A phenylalanine in a loop, flanked by a proline and helical methionines, is the most distinctive residue of this site. It belongs to poly(3-hydroxybutyrate) depolymerase from Gammaproteobacteria, an enzyme family that breaks down a bacterial storage polyester; the chain used here may be only one domain of it.

Target sequence: MSRIQIHRAHAMDHEHALRVADELAREMTAHYDFEWHWEGERLKLRRTGLKGEVAVNPQDIGVDLELGMMLRPFKGRIEQEVVRQLEAILKRHS

That residue is Phe74. Around it on the target sit Tyr32, Met69, Met70, Leu71 and Arg77 in helices, Asp33, Phe34 and Pro73 in loops, and Arg47 in a strand. The site is therefore greasy and aromatic in the middle, with two arginines and one aspartate offering charge.

The binder is a nanobody, numbered sequentially along the chain shown.

Starting design: QVQLQESGGGLVQAGGSLRLSCAASGNTRGIFAMGWYRQAPGKEREFVAAITTNGFTAYADSVKGRFTISRDNAKNTVYLQMNSLKPEDTAVYYCASDDGTYWGQGTQVTVSS

This is the structural model for those sequences.
Amino acid sequence: MSRIQIHRAHAMDHEHALRVADELAREMTAHYDFEWHWEGERLKLRRTGLKGEVAVNPQDIGVDLELGMMLRPFKGRIEQEVVRQLEAILKRHS
Amino acid sequence: QVQLQESGGGLVQAGGSLRLSCAASGNTRGIFAMGWYRQAPGKEREFVAAITTNGFTAYADSVKGRFTISRDNAKNTVYLQMNSLKPEDTAVYYCASDDGTYWGQGTQVTVSS
Repeated sequence: MSRIQIHRAHAMDHEHALRVADELAREMTAHYDFEWHWEGERLKLRRTGLKGEVAVNPQDIGVDLELGMMLRPFKGRIEQEVVRQLEAILKRHS
Repeated sequence: QVQLQESGGGLVQAGGSLRLSCAASGNTRGIFAMGWYRQAPGKEREFVAAITTNGFTAYADSVKGRFTISRDNAKNTVYLQMNSLKPEDTAVYYCASDDGTYWGQGTQVTVSS
């Protein structure tokens, strides 16, 4: 499996950081038609061939994606898009 | 369950063209990406081309400029237009889904010199 791991620092309080993670998930859903669900304070996607997690930590937000066989050719595009969206969202909430 | 059905393979002379089709049926709601892999005798299955529902495409270097993948979302069908075919394109071409869980039965493409 190919893996994408992204971390970006934040100085938001916890509730604000959770809203940022939710916003990121909604942007990702709009582009890829994926379902995300909350498991505690982690936002998860589980399906055959793709696993994802957005973790809200006190000092950063982490995105972890594991790509199956059919999505490996798109790894760079997916990574670039997640970085762009996360950075744009964090800038709006800074 | 999802079923993938390939068609359009056959025998063609070098320099010729073929168009492969792959129709997806069944519970297709979760399919995000579809594409083509191929396997020649004695070789490992190799990536050829893939397309996402939102239109992103990817190609193996060996087929860029000669092959074009496209998708009809309304029909859940993916097409591979193969131009300027070479004997080294001879293989069984398999349609595959997002996670590699669903594969078609394969369609033979034979390119003669």

In the starting model, binder residues Ala50, Thr52, Phe56 and Ala58 lay against Phe74. Phe32 met target Tyr32, Phe34 and Leu71, and Asp98 formed a salt bridge with Arg47. From the framework, Tyr37 and Trp103 covered Met69, while Phe47 rested on Pro73. Nothing here was tested at the bench: the structures are computed, and so is every verdict on binding.

Each design below was built on the best design so far and compared with it.

## Design 1: Thr57Ser, Asp98Phe, Asp99Asn, Thr101Asn

Scoring of these four replacements against the target placed the design, by prediction, far below the best design so far, which stayed as it was. Before the change, Asp98 paired with Arg47, the backbone of Thr57 hydrogen-bonded to Arg77, Asp99 lightly touched Thr48, and Thr101 had no steady contact. The model found no reliable placement for the new version, so its contacts cannot be read. Losing the acid opposite Arg47 may have contributed, but the four replacements cannot be separated.

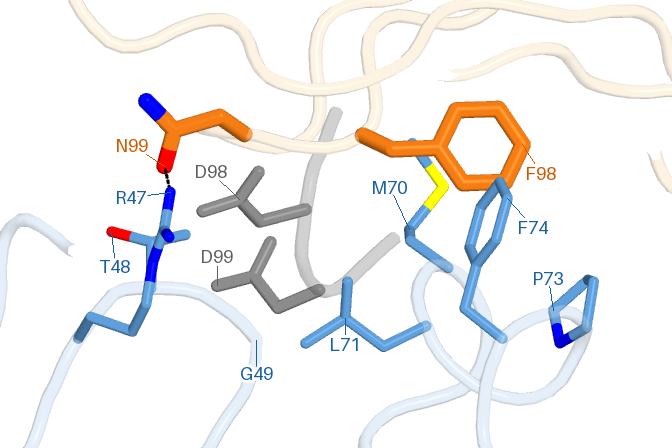
Asp98Phe and Asp99Asn in close-up, with the old side chains gray, the new ones orange and the target's residues blue, among them Arg47, Thr48 and Met70. Throughout, dashed lines are the polar contacts of just the one model drawn; the description keeps to bonds found in a majority of the models.

## Design 2: Ala33Val, Asp99Thr

When Ala33Val and Asp99Thr were introduced together, what we saw was tighter predicted binding. This became the best design so far, and both replacements were carried forward. Ala33, in CDR1, had only grazed Met70 and Leu71; Val33 lay firmly against both and reached Phe74. Thr99 stayed at the margin, lightly touching Arg47 and Thr48, while the unchanged Ala96 gained contact with Met70. The larger nonpolar side chain at position 33 probably suited this greasy patch, though the pair was never split.

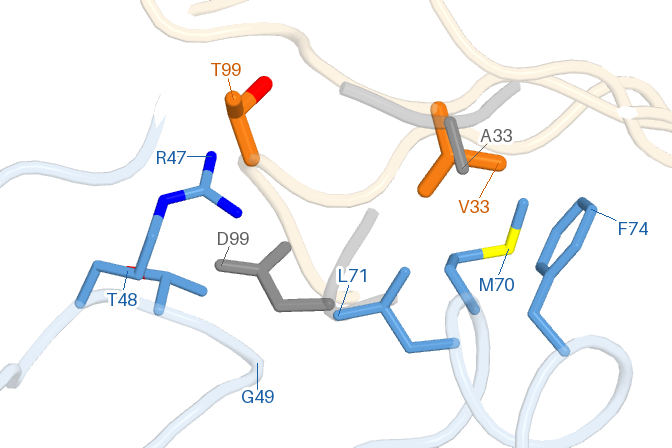
Ala33Val and Asp99Thr in close-up, with target residues including Arg47, Met70, Leu71 and Phe74.

## Design 3: Thr53Arg

The Thr53Arg mutant was predicted to bind the target about as the best design so far did, and it was not carried forward. Thr53, in CDR2, had no steady partner on the target. Arg53 formed a salt bridge with Asp33, a natural match of opposite charges. In the same model, however, Val33 lost its contact with Phe74, which may have offset the gain.

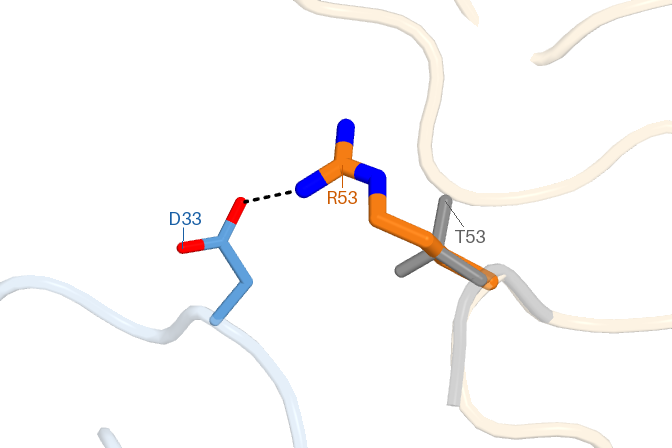
Thr53Arg in close-up, with target residue Asp33.

## Design 4: Thr57Lys

Thr57Lys: predicted binding held steady versus the best design so far, which was kept. In that design Thr57 sat at the edge of CDR2's footprint, in light contact with Phe74 and Arg77. Lys57 kept only the light contact with Phe74. The added positive charge found no acidic partner on the target, which may be why it brought no advantage.

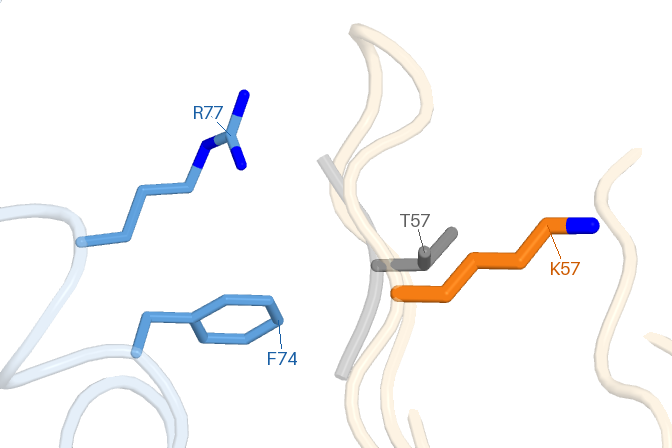
Thr57Lys in close-up, with target residues Phe74 and Arg77.

## Design 5: Asn54His

Scoring of Asn54His against the target placed it, by prediction, level with the best design so far, and the replacement was not kept. The side chain of Asn54, in CDR2, had hydrogen-bonded to the backbone of target His31. His54 made only a glancing contact there, and binder Phe32 also lost its contact with Phe34. Two contacts disappeared without a visible penalty, so the contact list does not explain this result. At most, it suggests that the Asn54 hydrogen bond contributed little.

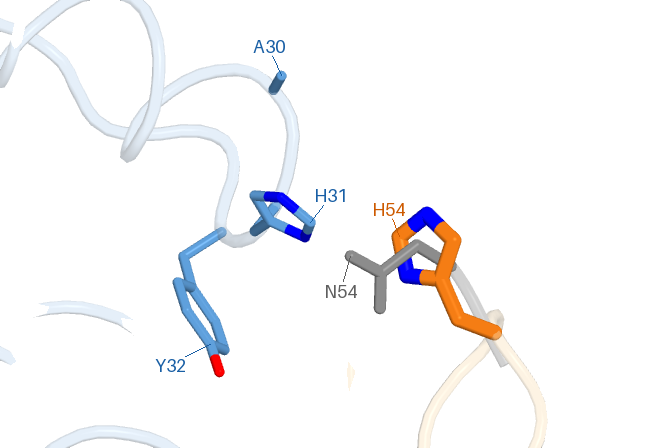
Asn54His in close-up, with target residues Ala30, His31 and Tyr32.

## Design 6: Thr52Leu

With Thr52Leu introduced, what we saw was tighter predicted binding, and this single replacement made a new best design so far. Leu52 was carried forward. Thr52, in CDR2, had rested on Phe74; Leu52 did the same and also reached target Tyr32. Val33 gave up its contact with Phe74 in this model. Leucine is larger and less polar than threonine, which probably suited a position facing two aromatic rings.

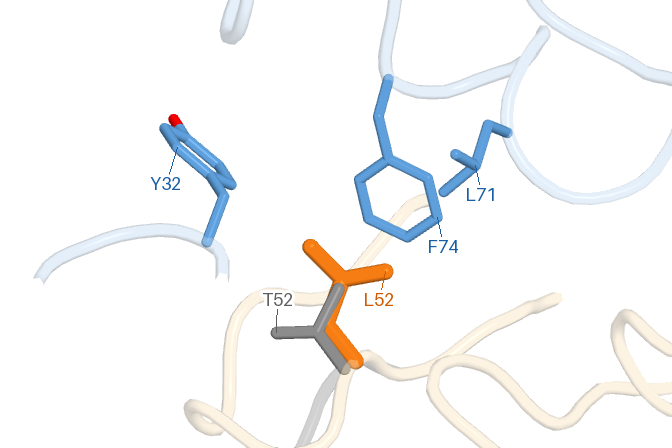
Thr52Leu in close-up, with target residues Tyr32, Leu71 and Phe74.

## Design 7: Ile31Val, Phe56Trp, Ser97Leu, Asp98Tyr

The mutant carrying these four replacements was predicted to bind the target less avidly than the best design so far, which stayed in place. Trp56 spread over Phe74, Arg77 and Ile78, where Phe56 had met Tyr32 and Arg77. Tyr98 lay against Thr48 but could not replace the salt bridge that Asp98 had made with Arg47. Position 31 had no steady contact before or after, and position 97 only grazed Met70 throughout. Elsewhere, Thr99 gained Gly49, but the Gly30 backbone bond to Arg47 and the Tyr37 bond to the backbone of Met69 were lost. The missing charge pair is a plausible cause, not an isolated one.

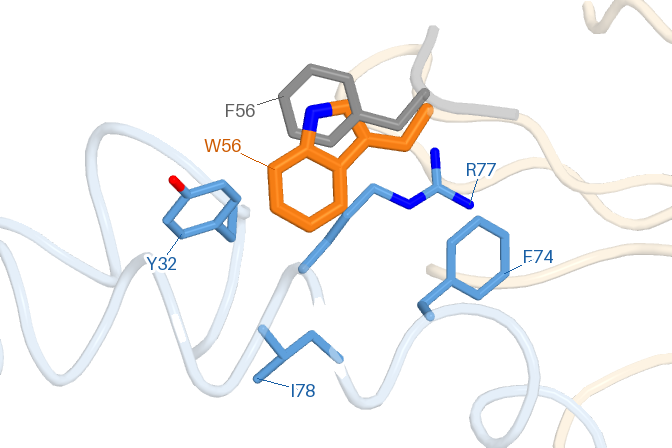
Phe56Trp in close-up, with target residues Tyr32, Phe74, Arg77 and Ile78.

## Design 8: Phe32Gln, Ser97Ala

Phe32Gln with Ser97Ala: predicted binding deteriorated versus the best design so far, and neither replacement was kept. Phe32, in CDR1, had covered Tyr32, Phe34 and Leu71 on the target. Gln32 turned to Asp33 and Arg47 instead, hydrogen-bonding to both. Residue 97 still only brushed Met70. Asp98 gained contact with Thr48, while Gly30 and Tyr37 lost their hydrogen bonds to Arg47 and the Met69 backbone. The new polar contacts probably did not repay the lost nonpolar cover, although two replacements were made at once.

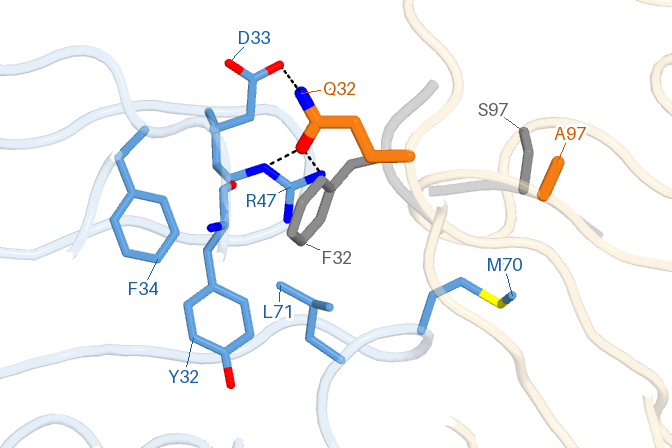
Phe32Gln and Ser97Ala in close-up, with target residues including Tyr32, Asp33, Arg47 and Leu71.

## Design 9: Phe56Ile

Scoring of Phe56Ile against the target placed it, by prediction, level with the best design so far, which was retained. Phe56, in CDR2, had lain against Tyr32 and Arg77. Ile56 kept Tyr32 and exchanged Arg77 for Phe74. Both side chains are nonpolar, and isoleucine's smaller bulk was apparently enough here.

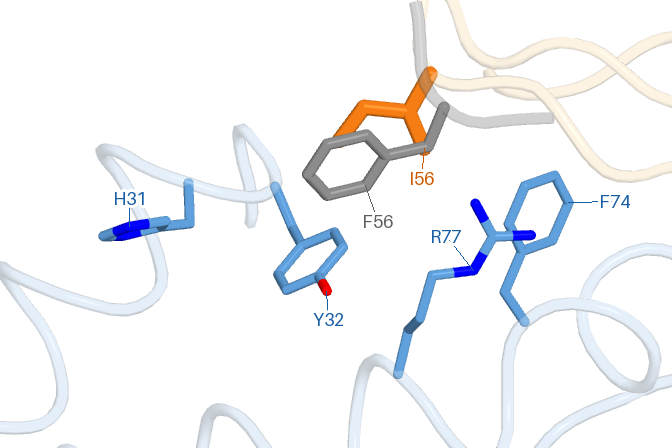
Phe56Ile in close-up, with target residues His31, Tyr32, Phe74 and Arg77.

## Design 10: Gly30Arg, Phe32Leu, Thr53Arg, Phe56Tyr

When these four replacements were introduced together, what we saw was tighter predicted binding. The design became the best so far, and all four were carried forward. Arg30 formed a salt bridge with Asp33 and a side-chain hydrogen bond to that residue's backbone, while its own backbone kept the bond to Arg47 that Gly30 had made. Arg53 also paired with Asp33. Both new arginines sat near Arg47, a likely repulsion. Leu32 covered Tyr32, Arg47 and Leu71, giving up Phe34, and Tyr56 met Phe74 and Arg77. Two positive charges around Asp33 may have helped, but Thr53Arg alone had made no clear difference earlier, and the other three were not tested singly.

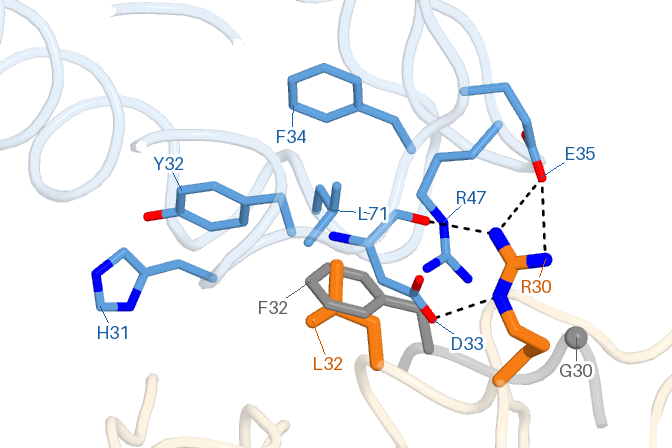
Phe32Leu and Gly30Arg in close-up, with target residues including Tyr32, Asp33, Arg47 and Leu71.

## Design 11: Met34Tyr, Arg53Glu, Asp98Tyr, Thr99Ser

The mutant with these four replacements was predicted to bind the target far less avidly than the best design so far, which remained unchanged. Glu53 put a negative charge near Asp33, where Arg53 had made a salt bridge. Tyr98 moved onto Thr48, ending Asp98's pairing with Arg47 and its contact with Met70. Tyr34 touched Met70 as lightly as Met34 had, and Ser99 made only scattered light contacts. Arg30 lost its bond to the Asp33 backbone, and Leu32 lost Tyr32 and Arg47. Two disrupted charge pairs probably weighed heavily, but their shares are unknown.

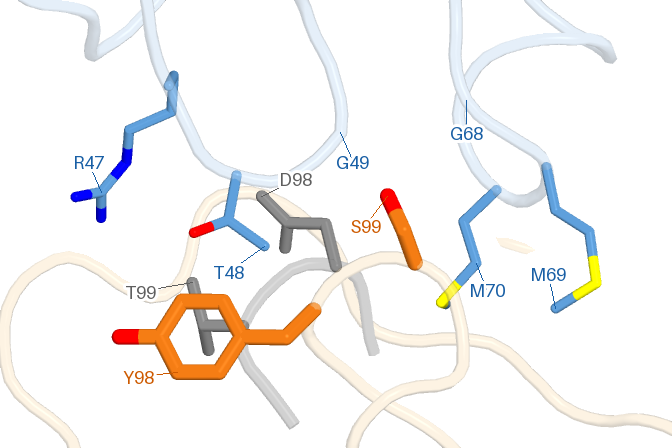
Asp98Tyr and Thr99Ser in close-up, with target residues including Arg47, Thr48, Gly49 and Met70.

## Design 12: Asp98Gly

Asp98Gly: predicted binding deteriorated versus the best design so far, which kept its aspartate. This time position 98, in CDR3, was changed alone. Asp98 had formed a salt bridge with Arg47 and lain against Met70; Gly98 only brushed Met70. Tyr37 gained Met70 and Thr99 gained Gly49, but Arg30 lost its bond to the Asp33 backbone and Tyr37 its bond to the Met69 backbone. The simplest inference is that Arg47 needed an acidic partner.

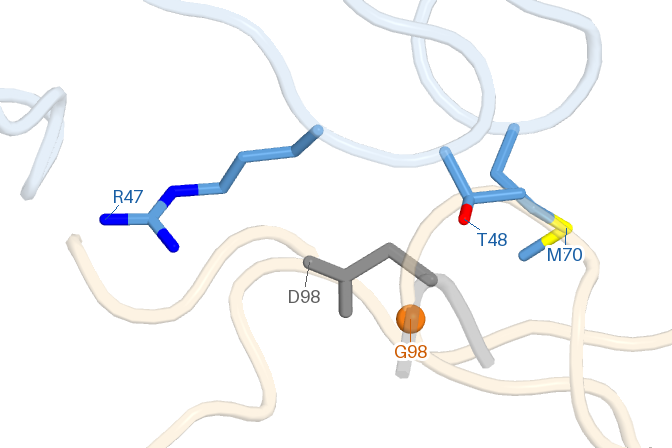
Asp98Gly in close-up, with target residues Arg47, Thr48 and Met70.

## Design 13: Leu52Asn

Scoring of Leu52Asn against the target placed it, by prediction, far below the best design so far, and leucine was kept. Asn52 still lay against Phe74, as Leu52 had. Val33 gained Phe74, Tyr37 gained Met70, and Tyr56 gained a hydrogen bond to Arg77. Against that, Arg53 lost its salt bridge with Asp33, and Thr57 lost its backbone bond to Arg77. A polar amide is probably a poor match for an aromatic ring, though the size of the drop exceeds what the contacts alone explain.

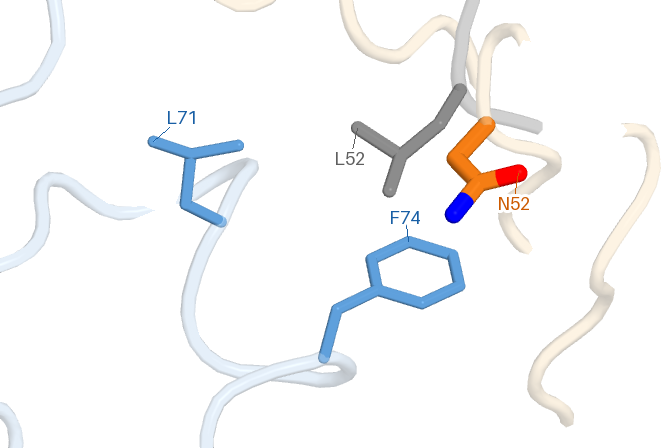
Leu52Asn in close-up, with target residues Leu71 and Phe74.

## Design 14: Leu32Glu

With Leu32Glu introduced, what we saw was much looser predicted binding, and the best design so far was unchanged. Leu32 had covered Tyr32, Arg47 and Leu71 on the target. Glu32 kept only Tyr32 and made no salt bridge with Arg47, despite the opposite charge. Val33 gained Phe74, but Arg53 lost its pairing with Asp33. A charged side chain with no listed partner was probably costly in a largely nonpolar setting.

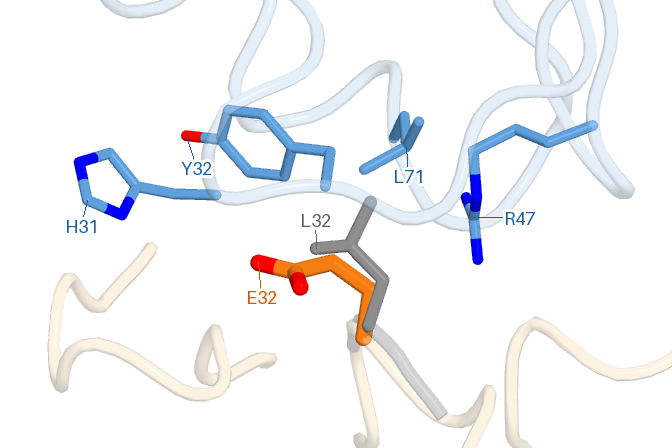
Leu32Glu in close-up, with target residues His31, Tyr32, Arg47 and Leu71.

## Design 15: Arg30Ser, Val33Ile, Gly35Asn, Ala96Leu

The mutant with these four replacements was predicted to bind the target less avidly than the best design so far, and none was kept. Ser30 had no steady contact, so everything Arg30 had made with Asp33 and Arg47 was gone. Ile33 held Met70 and Leu71 and added Phe74. Asn35 formed a side-chain hydrogen bond to the Met70 backbone, and Leu96 stayed on Met70, as Ala96 had. Leu32 lost Tyr32 and Leu71, and Tyr37 lost its bond to the Met69 backbone. Removing the positive charge beside Asp33 is a likely contributor, but the replacements were not separated.

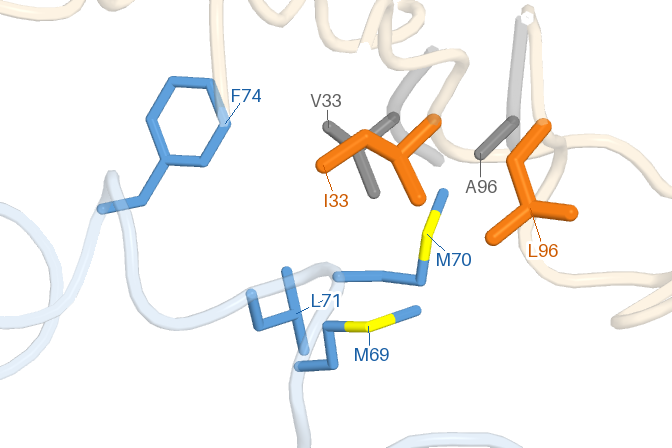
Val33Ile and Ala96Leu in close-up, with target residues Met69, Met70, Leu71 and Phe74.

## Design 16: Leu52Phe, Thr57Ile, Ala58Arg, Ser97Pro

Leu52Phe, Thr57Ile, Ala58Arg and Ser97Pro together: predicted binding deteriorated badly versus the best design so far, which stood. Previously Leu52 rested on Phe74, Ala58 on Pro73 and Phe74, the Thr57 backbone bonded to Arg77, and Ser97 grazed Met70. The model gave no trustworthy placement for the new version, so no new contacts can be described. Large side chains replacing small Ala58 and compact Leu52 may have crowded the Phe74 loop, but no single replacement can be blamed.

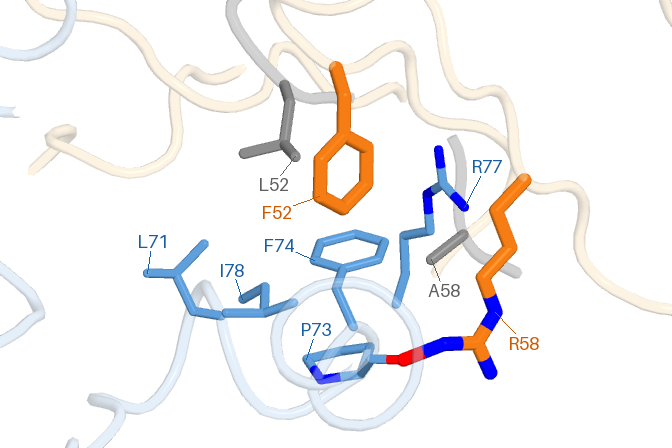
Ala58Arg and Leu52Phe in close-up, with target residues including Pro73, Phe74 and Arg77.

## Design 17: Leu52Pro

Scoring of Leu52Pro against the target placed it, by prediction, far below the best design so far, so Leu52 remained. Pro52 still touched Phe74, and the Tyr56 backbone gained a hydrogen bond to Arg77. Arg30, however, lost its bond to the Asp33 backbone, and Arg53 lost its salt bridge with Asp33. Proline is nonpolar but rigid, so it may have disturbed the CDR2 loop even though the local contact survived.

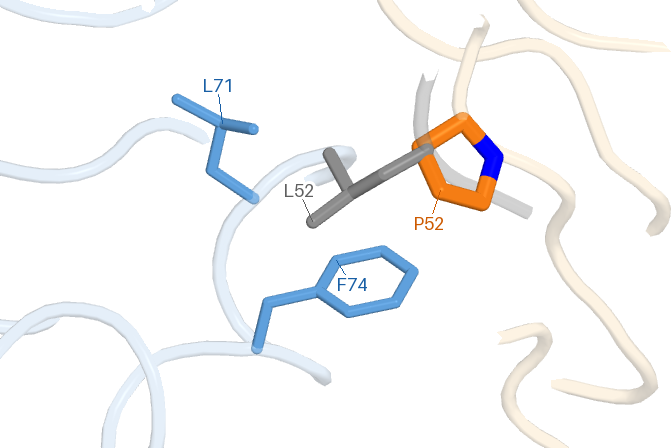
Leu52Pro in close-up, with target residues Leu71 and Phe74.

## Design 18: Leu32Ala

With Leu32Ala introduced, what we saw was looser predicted binding, and the best design so far kept its leucine. Ala32 merely grazed Arg47, where Leu32 had covered Tyr32, Arg47 and Leu71. Leu52 reached Tyr32 and Asn54 regained a bond to the His31 backbone, but Arg30 lost both its salt bridge and its backbone-directed bond to Asp33. Alanine is nonpolar but small, and probably left too much of this patch uncovered.

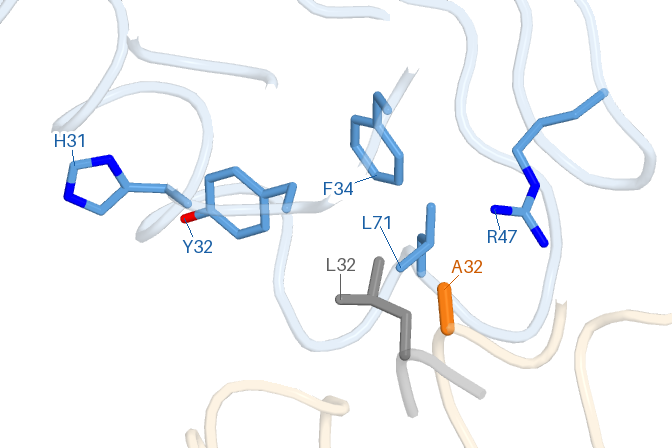
Leu32Ala in close-up, with target residues including Tyr32, Phe34, Arg47 and Leu71.

## Design 19: Gly100Ser, Thr101Pro

The mutant with Gly100Ser and Thr101Pro was predicted to bind the target just as the best design so far did, and it was not carried forward. Both positions, in CDR3, lacked steady target contact before and after. Their distance from the target is the likely reason that nothing changed.

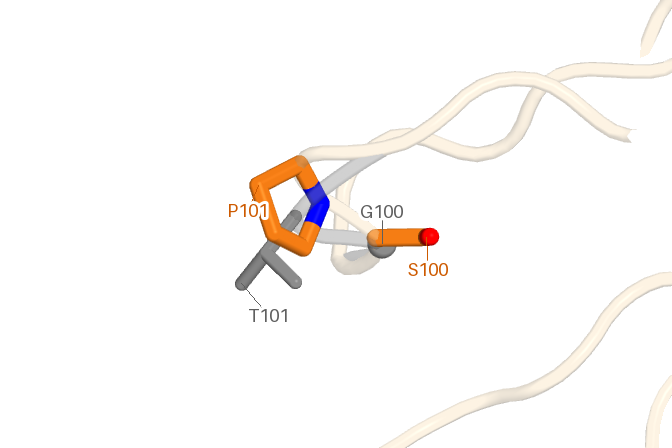
Gly100Ser and Thr101Pro in close-up, with no target residue near enough to be drawn.

## The final design

The overall best was therefore the design reached with Gly30Arg, Phe32Leu, Thr53Arg and Phe56Tyr, on top of Ala33Val, Asp99Thr and Thr52Leu. It was predicted to bind far better than the starting design, through an interface modelled with moderate confidence.

Final design: QVQLQESGGGLVQAGGSLRLSCAASGNTRRILVMGWYRQAPGKEREFVAAILRNGYTAYADSVKGRFTISRDNAKNTVYLQMNSLKPEDTAVYYCASDTGTYWGQGTQVTVSS

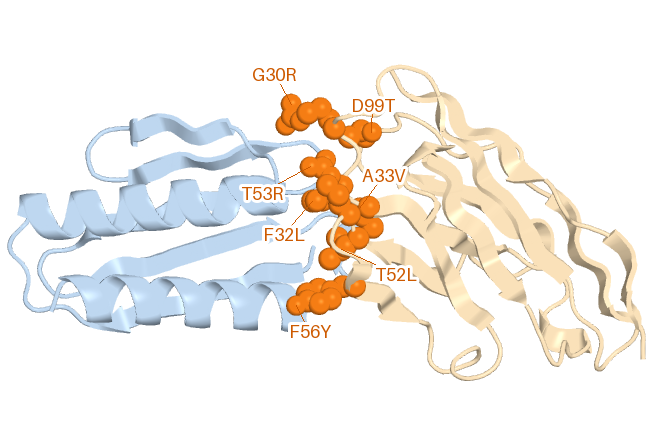
The whole final complex, with the target pale blue, the binder pale orange and the side chains that differ from the start shown as orange spheres.

## What this target wants from a binder

The predictions favored a nonpolar center with charges placed precisely around it. Position 52 carried the clearest lesson: leucine facing Phe74 was preferred to threonine, and asparagine or proline was strongly disfavored. Position 32 wanted a nonpolar side chain with enough bulk to cover Tyr32 and Leu71. Alanine fell short and glutamate did much worse; glutamine also lost ground, though alongside another replacement. Leucine and phenylalanine were never compared there in isolation. Valine at position 33 looked favorable against Met70 and Leu71, but it arrived with Asp99Thr.

Position 98 needed an acid for Arg47. Glycine alone weakened predicted binding, and every design with an aromatic there did worse, though always with other changes. Arginines at positions 30 and 53 suited Asp33, with more doubt: Thr53Arg alone was neutral, and Arg30 was only tested in combinations. Their closeness to Arg47 is a possible cost.

Position 56 accepted phenylalanine or isoleucine about equally, and tyrosine worked within a successful combination. Asn54His, Thr57Lys and the Gly100Ser–Thr101Pro pair changed little, so those positions seem to offer less leverage. The framework contacts from Tyr37, Phe47 and Trp103 were never varied, so their importance remains open.

What the predictions advise against is polar or charged groups at positions 32 and 52, proline at 52, and loss of the acid at 98. An acid at 53, beside Asp33, also looks unwise, although it was only tried in company. A new contact was no guarantee of a gain: several designs added one and still fell behind.